Side-chain replacements in a minibinder against a streptococcal DUF1934 protein

The target was a DUF1934 domain-containing protein from Streptococcus, and the sequence used may represent a single domain of it. The site lay mostly on its beta strands, with a few loop residues, and mixed nonpolar side chains with polar and charged ones.

Target sequence: MKITIKNKIQMGSETELIHEEHQGELTIKGDYHYLVYQNEEAEKVVLKFKLDELLMTRFSKPQSLMRFVANELALCSIPTPMGTQKMVTKTHHFELSQDVLTLSYELLPHAESEDALATYQISISWL

The binder was a 63-residue, three-helix miniprotein that began as: MTELQVLAVLFGVAGGTNRKKAAVTRKMIRRVEAEGDDSEETKELLEHMYRQLAYYEEKAAKN

The predicted pose of the binder on its target:
């Protein structure tokens, strides 16, 4: 099945648009949807989500973990050349429909941060 | 632009590959250099961004 990911990233006055298309599979178990695909570098990506929560795991070495919870803060683990960084998502909009998941969020260095580093609008579809 | 700001842009690419992260990093370097700021803070930021670029380029080449 085709998985389409669009991400609009805003940082100050700059906007970056990312568009990805992948072949993958959807599995539904209980409340959760599992979208699984390999990216262009043959790394496995698992999107695990339900009505109000998304966990994105990228199986790189080391792993990347991003968690999003509707209207709440959540932790992320981001690999960098200087080690794995812990950051925080703050999710503002989260909407799951039959074949599309959309959310908007901010990425923060800490839970107590007042200023967002960037803002994001992401759309994930599986038709 | 701080190190964390660069990471935020790179990390926001859902499922993003090292090649895509390198491309975004290179774009951000060009933007910072185009501002023409000679401050010590900007020089340190650019040094960090070039290290990140090399990291992602090396990772992308091993695929």
């Amino acid at each position: 099945m085709k998985i389409t990911i669009k991400n609009k990233i805003q940082m100050g006055s700059e906007t970056e648009l990312i568009h990805e298309e992948h072949q993958g599979e959807l599995t539904i178990k209980g409340d959760y949807h599992y979208l699984v695909y390999q990216n262009e570098e043959a790394e496995k990506v698992v999107l695990k989500f339900k009505l109000d929560e998304l966990l994105m795991t990228r199986f790189s070495k080391p792993q990347s973990l991003m968690r999003f919870v509707a209207n709440e803060l959540a932790l992320c683990s981001i690999p960098t050349p200087m080690g794995t960084q812990k950051m925080v998502t703050k999710t503002h909009h989260f909407e799951l429909s039959q074949d599309v998941l959309t959310l908007s969020y901010e990425l923060l260095p800490h839970a107590e941060s007042e200023d967002a580093l960037a803002t994001y609008q992401i759309s994930i579809s599986w038709l | 632009m701080t190190e964390l700001q660069v990471l935020a842009v790179l990390f926001g690419v859902a499922g993003g590959t090292n090649r895509k992260k390198a491309a975004v990093t290179r774009k951000m370097i060009r933007r910072v250099e185009a501002e023409g700021d000679d401050s010590e803070e900007t020089k340190e930021l650019l040094e960090h961004m070039y290290r990140q670029l090399a990291y992602y380029e090396e990772k992308a080449a091993k695929n």

Every judgment of binding here came from a computed structure, and nothing was measured. The starting design had no reliable placement on the target. Each candidate was made from the best design so far and compared with it.

The first candidate, L7A+F11W+K20R, ranked about level with the start. It shortened one nonpolar side chain in the binder's first helix, enlarged another, and kept a positive charge in the second helix. The placement remained uncertain, so no contacts could be assigned.

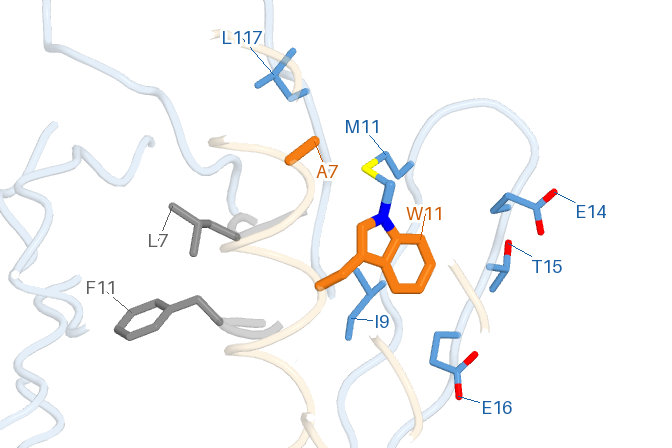
F11W and L7A near target Ile9, Met11 and Leu117, with the old binder laid onto the new pose; in close-ups, old side chains are gray, new ones orange and target residues blue. Each close-up shows one of several predicted models, with close polar atoms joined by dashes; the description keeps to bonds found in a majority of the models.

F11M left the predicted binding essentially unchanged. A flexible thioether took the place of an aromatic ring in the first helix, and the model could not dock either version with confidence.

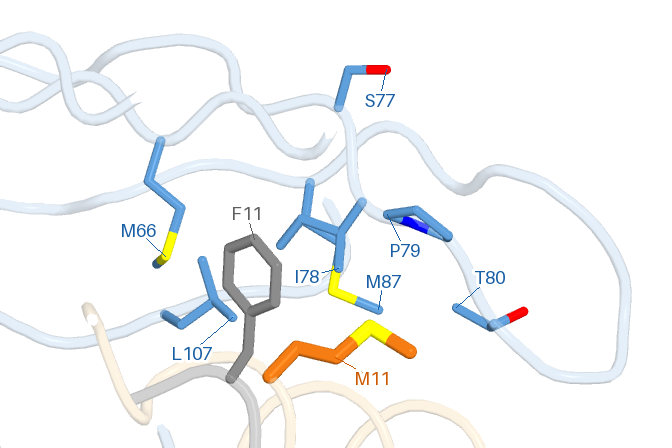
F11M with target Met66, Ile78, Met87 and Leu107.

R19L was predicted to be tolerated, though it brought no gain. Trading a positive charge in the second helix for a branched hydrocarbon left the binder without a defined interface.

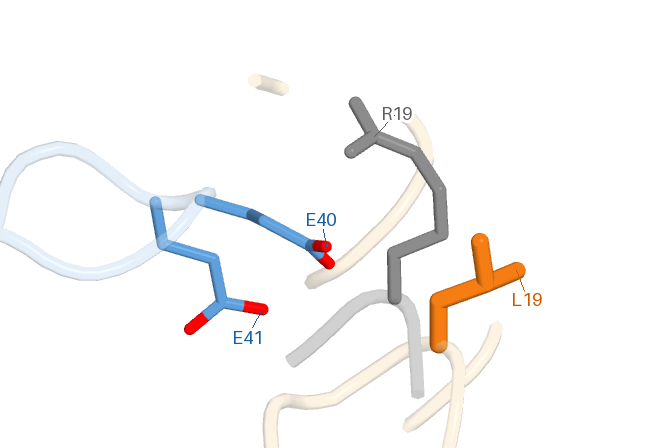
R19L beside target Glu40 and Glu41.

With V9M+G12E+R31N, the binder was about as likely to bind as before, by the model. The first helix gained bulk and an acid while the second lost a basic residue, but this shift toward negative charge produced no dependable pose.

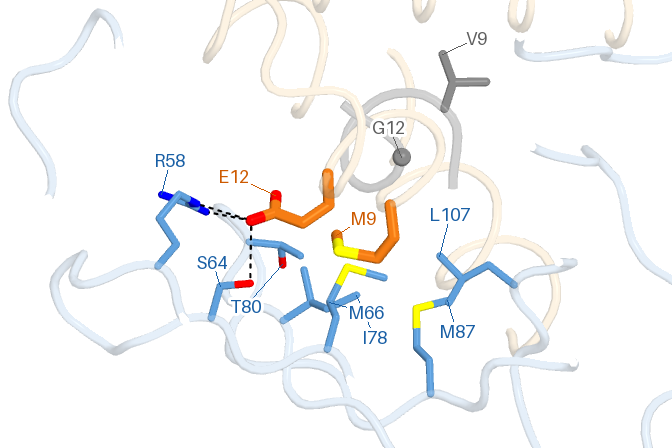
G12E and V9M with target Arg58, Ser64, Met66 and Ile78.

G12N+G16S+K20R made no appreciable difference to the ranking. Two binder glycines, one in the first helix and one in the following loop, acquired small polar side chains, alongside a conservative change in the second helix. How the chains might meet stayed unresolved.

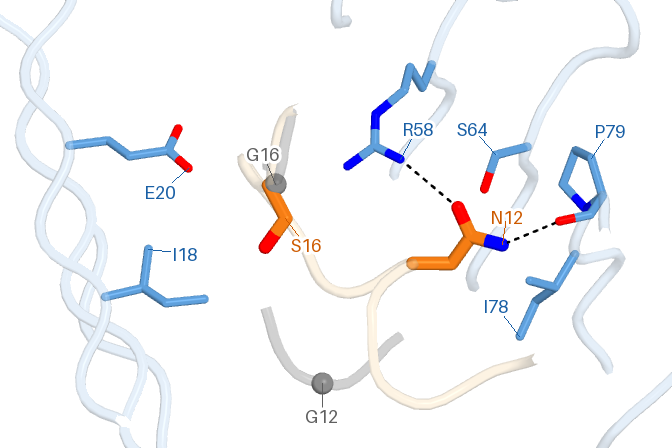
G12N and G16S near target Ile18, Glu20 and Arg58, with the old binder superimposed on the new pose.

K21L gave neither a predicted gain nor a loss. It removed a positive charge from the binder's second helix, and there were no trustworthy contacts to compare.

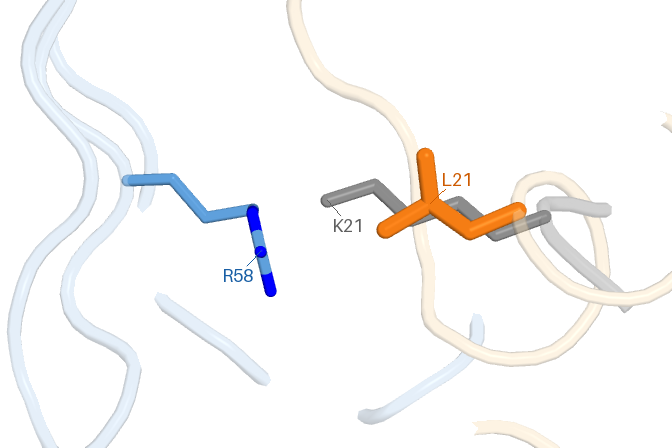
K21L beside target Arg58.

V9M on its own ranked alongside the starting design. Methionine generally suits a helix better than the beta-branched valine, but putting it in the first helix did not settle the binder on the target.

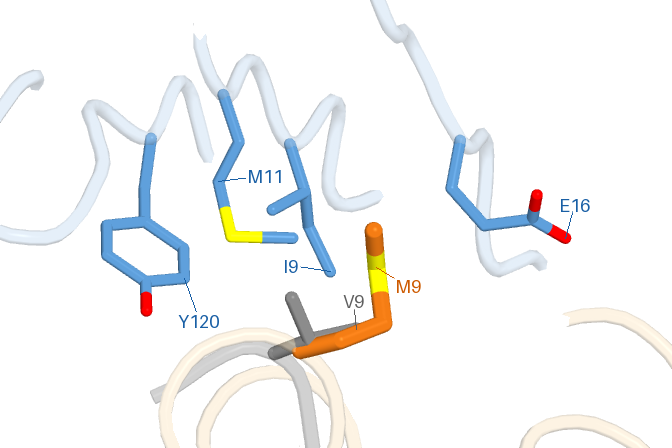
V9M with target Ile9, Met11, Glu16 and Tyr120.

L4M was predicted to be neutral. This mild exchange near the beginning of the first helix preserved nonpolar character and roughly the same size, and the docking was still ambiguous.

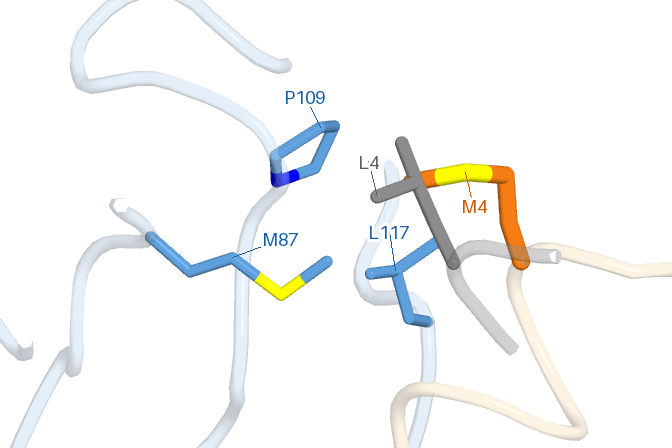
L4M with target Met87, Pro109 and Leu117.

G12I+A14E+G15H also ranked about the same. Three very small residues at the end of the first helix and in the adjoining loop became a branched hydrocarbon, an acid and an imidazole. Without a credible complex, their separate effects could not be read.

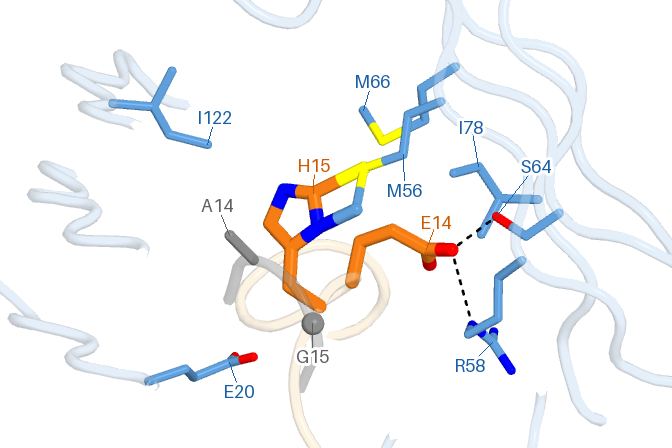
A14E and G15H near target Glu20, Met56 and Arg58, with the old binder laid onto the new pose.

For Q5E, the prediction hardly moved. The replacement kept the shape of a first-helix side chain while turning its amide into a negative charge, and neither form had an identifiable partner on the target.

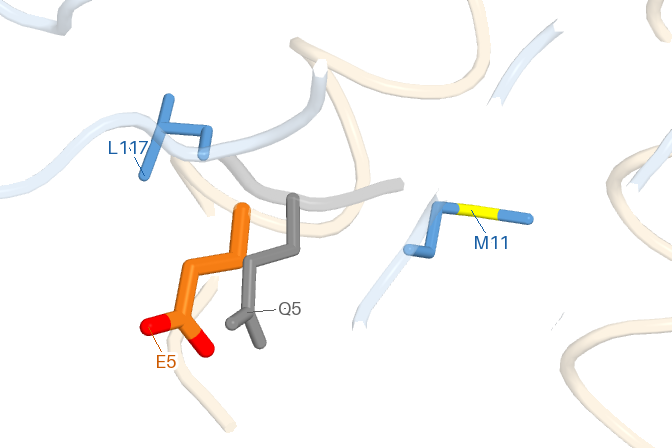
Q5E with target Met11 and Leu117.

T17Y was predicted to be damaging. It put a large aromatic ring where the binder's loop had carried a small hydroxyl side chain. The bulk may have been unwelcome, but neither design was placed securely enough for contacts to explain the loss.

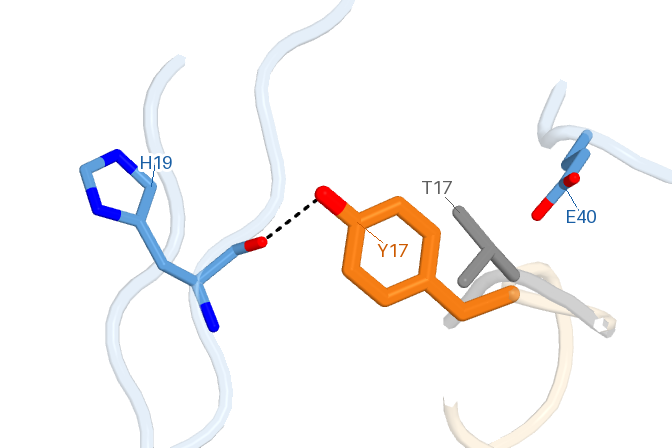
T17Y near target His19 and Glu40, with the old binder superimposed on the new pose.

G15Y ranked no higher or lower to any meaningful degree. Tyrosine offered far more surface than the loop glycine and allowed less backbone freedom, yet no well-defined interface emerged.

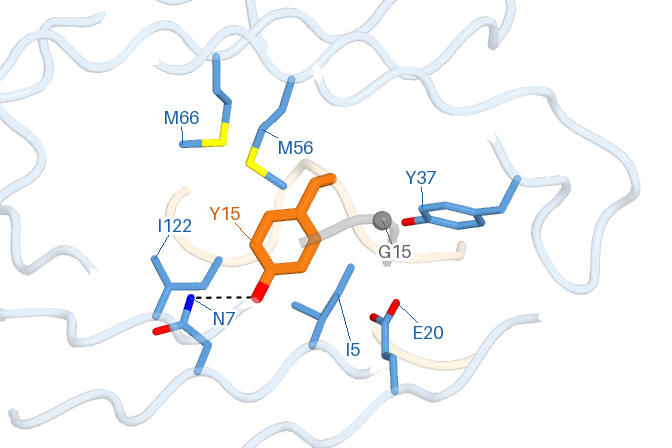
G15Y with target Glu20, Tyr37, Met56 and Met66.

M1L+R19K+V24F was tolerated in the model, without benefit. It combined conservative changes at the binder's amino terminus and position 19 with a new aromatic ring in the second helix. The binder's position remained in doubt.

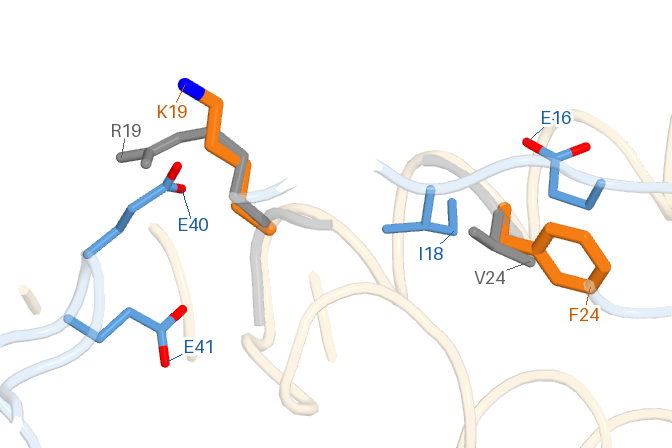
R19K and V24F with target Glu16, Ile18, Glu40 and Glu41.

L4F had little predicted effect. An aromatic ring at this first-helix position did no more to locate the binder than methionine had, and the starting sequence was still the best design so far.

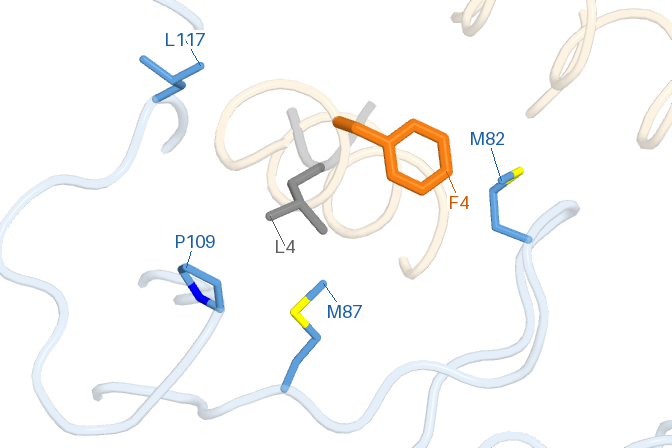
L4F with target Met82, Met87, Pro109 and Leu117.

G15H+R19K+Q52L ranked higher and became the best design so far, now with an interface that could be interpreted. In the binder's loop, His15 hydrogen-bonded to target Glu20 and lay against target Met56. An imidazole suits such a spot because it offers both polar nitrogens and a flat face, neither of which a glycine side chain supplies. Binder Lys19, in the second helix, made a backbone hydrogen bond to target Glu41, and binder Leu52, in the third, made nonpolar contact with target Pro81.

No single replacement could take the credit. G15H and R19K had each appeared in a neutral combination, with different companions, and Q52L was not tried alone. All three were carried forward.

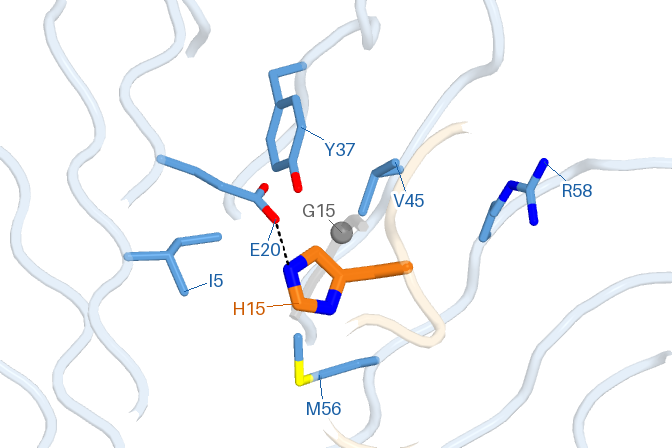
G15H with target Glu20, Tyr37, Met56 and Arg58.

T17S produced a large predicted gain and was kept. Binder Thr17 had rested against the target's Asn39, Glu40 and Glu41. Ser17 stayed against Asn39 and Glu41 and formed a hydrogen bond to Glu40. Both side chains carry a hydroxyl, so the likely explanation was that losing threonine's methyl group let the binder's loop meet this acidic target loop with better hydrogen-bonding geometry. A preference for a small residue here would also fit the earlier loss with tyrosine.

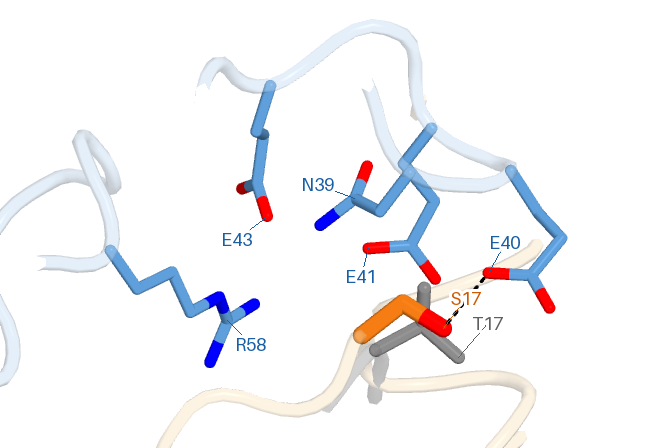
T17S with target Asn39, Glu40 and Glu41.

S17R made the binder far less likely to bind, by the model. Serine had fitted against target Asn39 and Glu41 and bonded to Glu40, whereas with arginine the binder could no longer be placed reliably at all. A positive charge might seem a natural partner for two glutamates, but arginine is long, and the target's own Arg58 lay in the same region. Taken with threonine and tyrosine, the result suggested that size mattered more than charge at this position. Ser17 stayed.

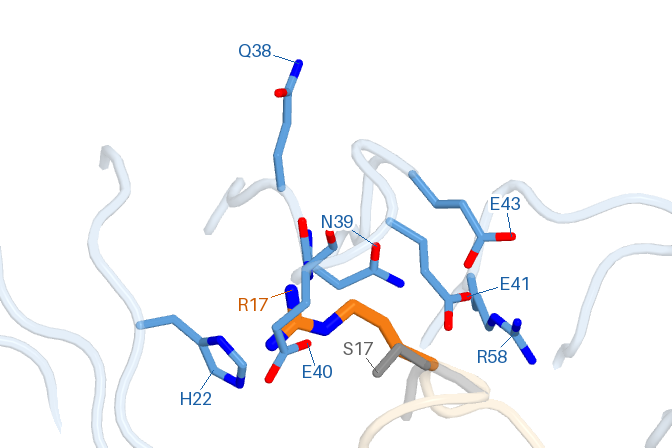
S17R near target Asn39, Glu40, Glu41 and Arg58, with the variant laid onto the earlier design's pose.

V9Y+V13A+M28Y was predicted to weaken binding greatly, and it was discarded. In the binder's first helix, Val9 had sat against target Ile9, Met11 and Glu16, and Val13 against target Ile18. Binder Met28, in the second helix, had no consistent contact with the target. The variant lost its defined pose. Tyrosine at position 9 may have crowded the strands, alanine may have been too short to reach target Ile18, or Tyr28 may have disturbed the binder's own fold; the combination could not distinguish among these.

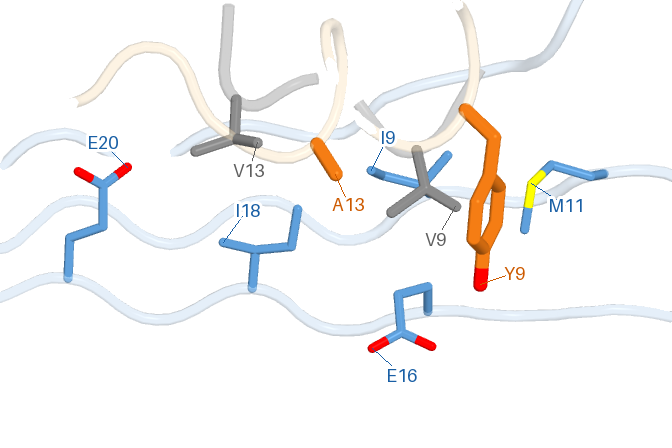
V9Y and V13A near target Ile9, Met11, Glu16 and Ile18, with the variant laid onto the earlier design's pose.

F11M, tried in this newer background, was predicted to be advantageous and was retained. Binder Met11 touched the same nonpolar target residues as Phe11 had, namely Ile78, Met87 and Leu107. The new contacts appeared about a turn back along the first helix, where binder Leu7 and Ala8 now met target Leu117. The flexible methionine probably adapted to the patch more readily than the rigid ring, letting the helix seat better. The same replacement had been neutral in the starting design, which suggested that it helped only once the rest of the interface was established.

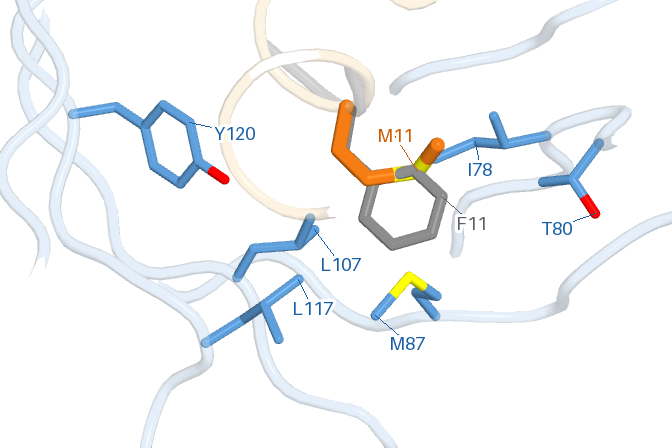
F11M with target Ile78, Met87, Leu107 and Leu117.

That candidate was the best design overall. It carried F11M+G15H+T17S+R19K+Q52L, ranked far higher than the start, and had a confidently predicted interface.

Final sequence: MTELQVLAVLMGVAHGSNKKKAAVTRKMIRRVEAEGDDSEETKELLEHMYRLLAYYEEKAAKN

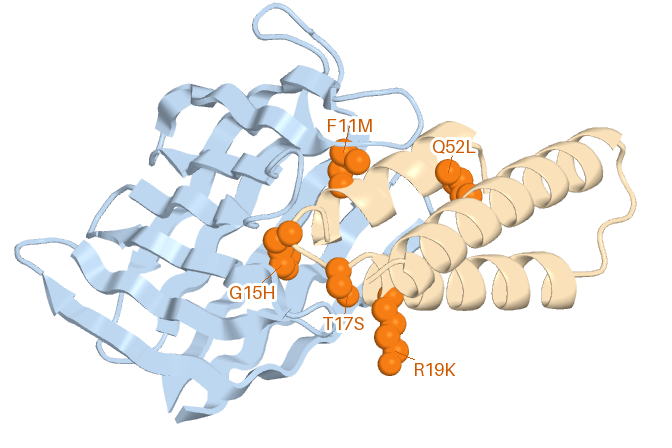
The whole final complex, with the target pale blue, the binder pale orange and the side chains that differ from the start as orange spheres.

Against this target, the predictions favored a first helix with small or medium nonpolar side chains facing the strands. Binder Met11 covered target Ile78, Met87 and Leu107, while binder Leu7 and Ala8 met target Leu117. Binder Val9 lay against target Met11 and Glu16, and binder Val13 against target Ile18. Backbone hydrogen bonds from binder Ala8 and Gly12 to target Tyr120 and Asn7, respectively, accompanied this packing.

They also favored a close-fitting, hydrogen-bonding loop after that helix. The clearest preference was for serine at binder position 17, facing target Asn39, Glu40 and Glu41. Histidine at position 15 suited target Glu20 and Met56, although its contribution was never isolated. Binder Ala14 and Gly16 made backbone hydrogen bonds to target Ser64 and Arg58, and just beyond the loop, binder Asn18 and Lys19 bonded to target Glu41. Farther out, binder Lys27 and Arg31 formed salt bridges with target Glu16. Target Pro81 was covered in the final model by binder Tyr55 and Tyr56 rather than Leu52.

The predictions argued against a bulky residue at position 17, even a positively charged one, and against the combination V9Y+V13A+M28Y. Two like-charge pairs remained, binder Lys21 near target Arg58 and binder Glu35 near target Glu14, and relieving them was not tested in a well-placed design. What the model favored most clearly was a small hydroxyl at the acidic loop and, with the binder in place, a flexible nonpolar side chain on the hydrophobic patch.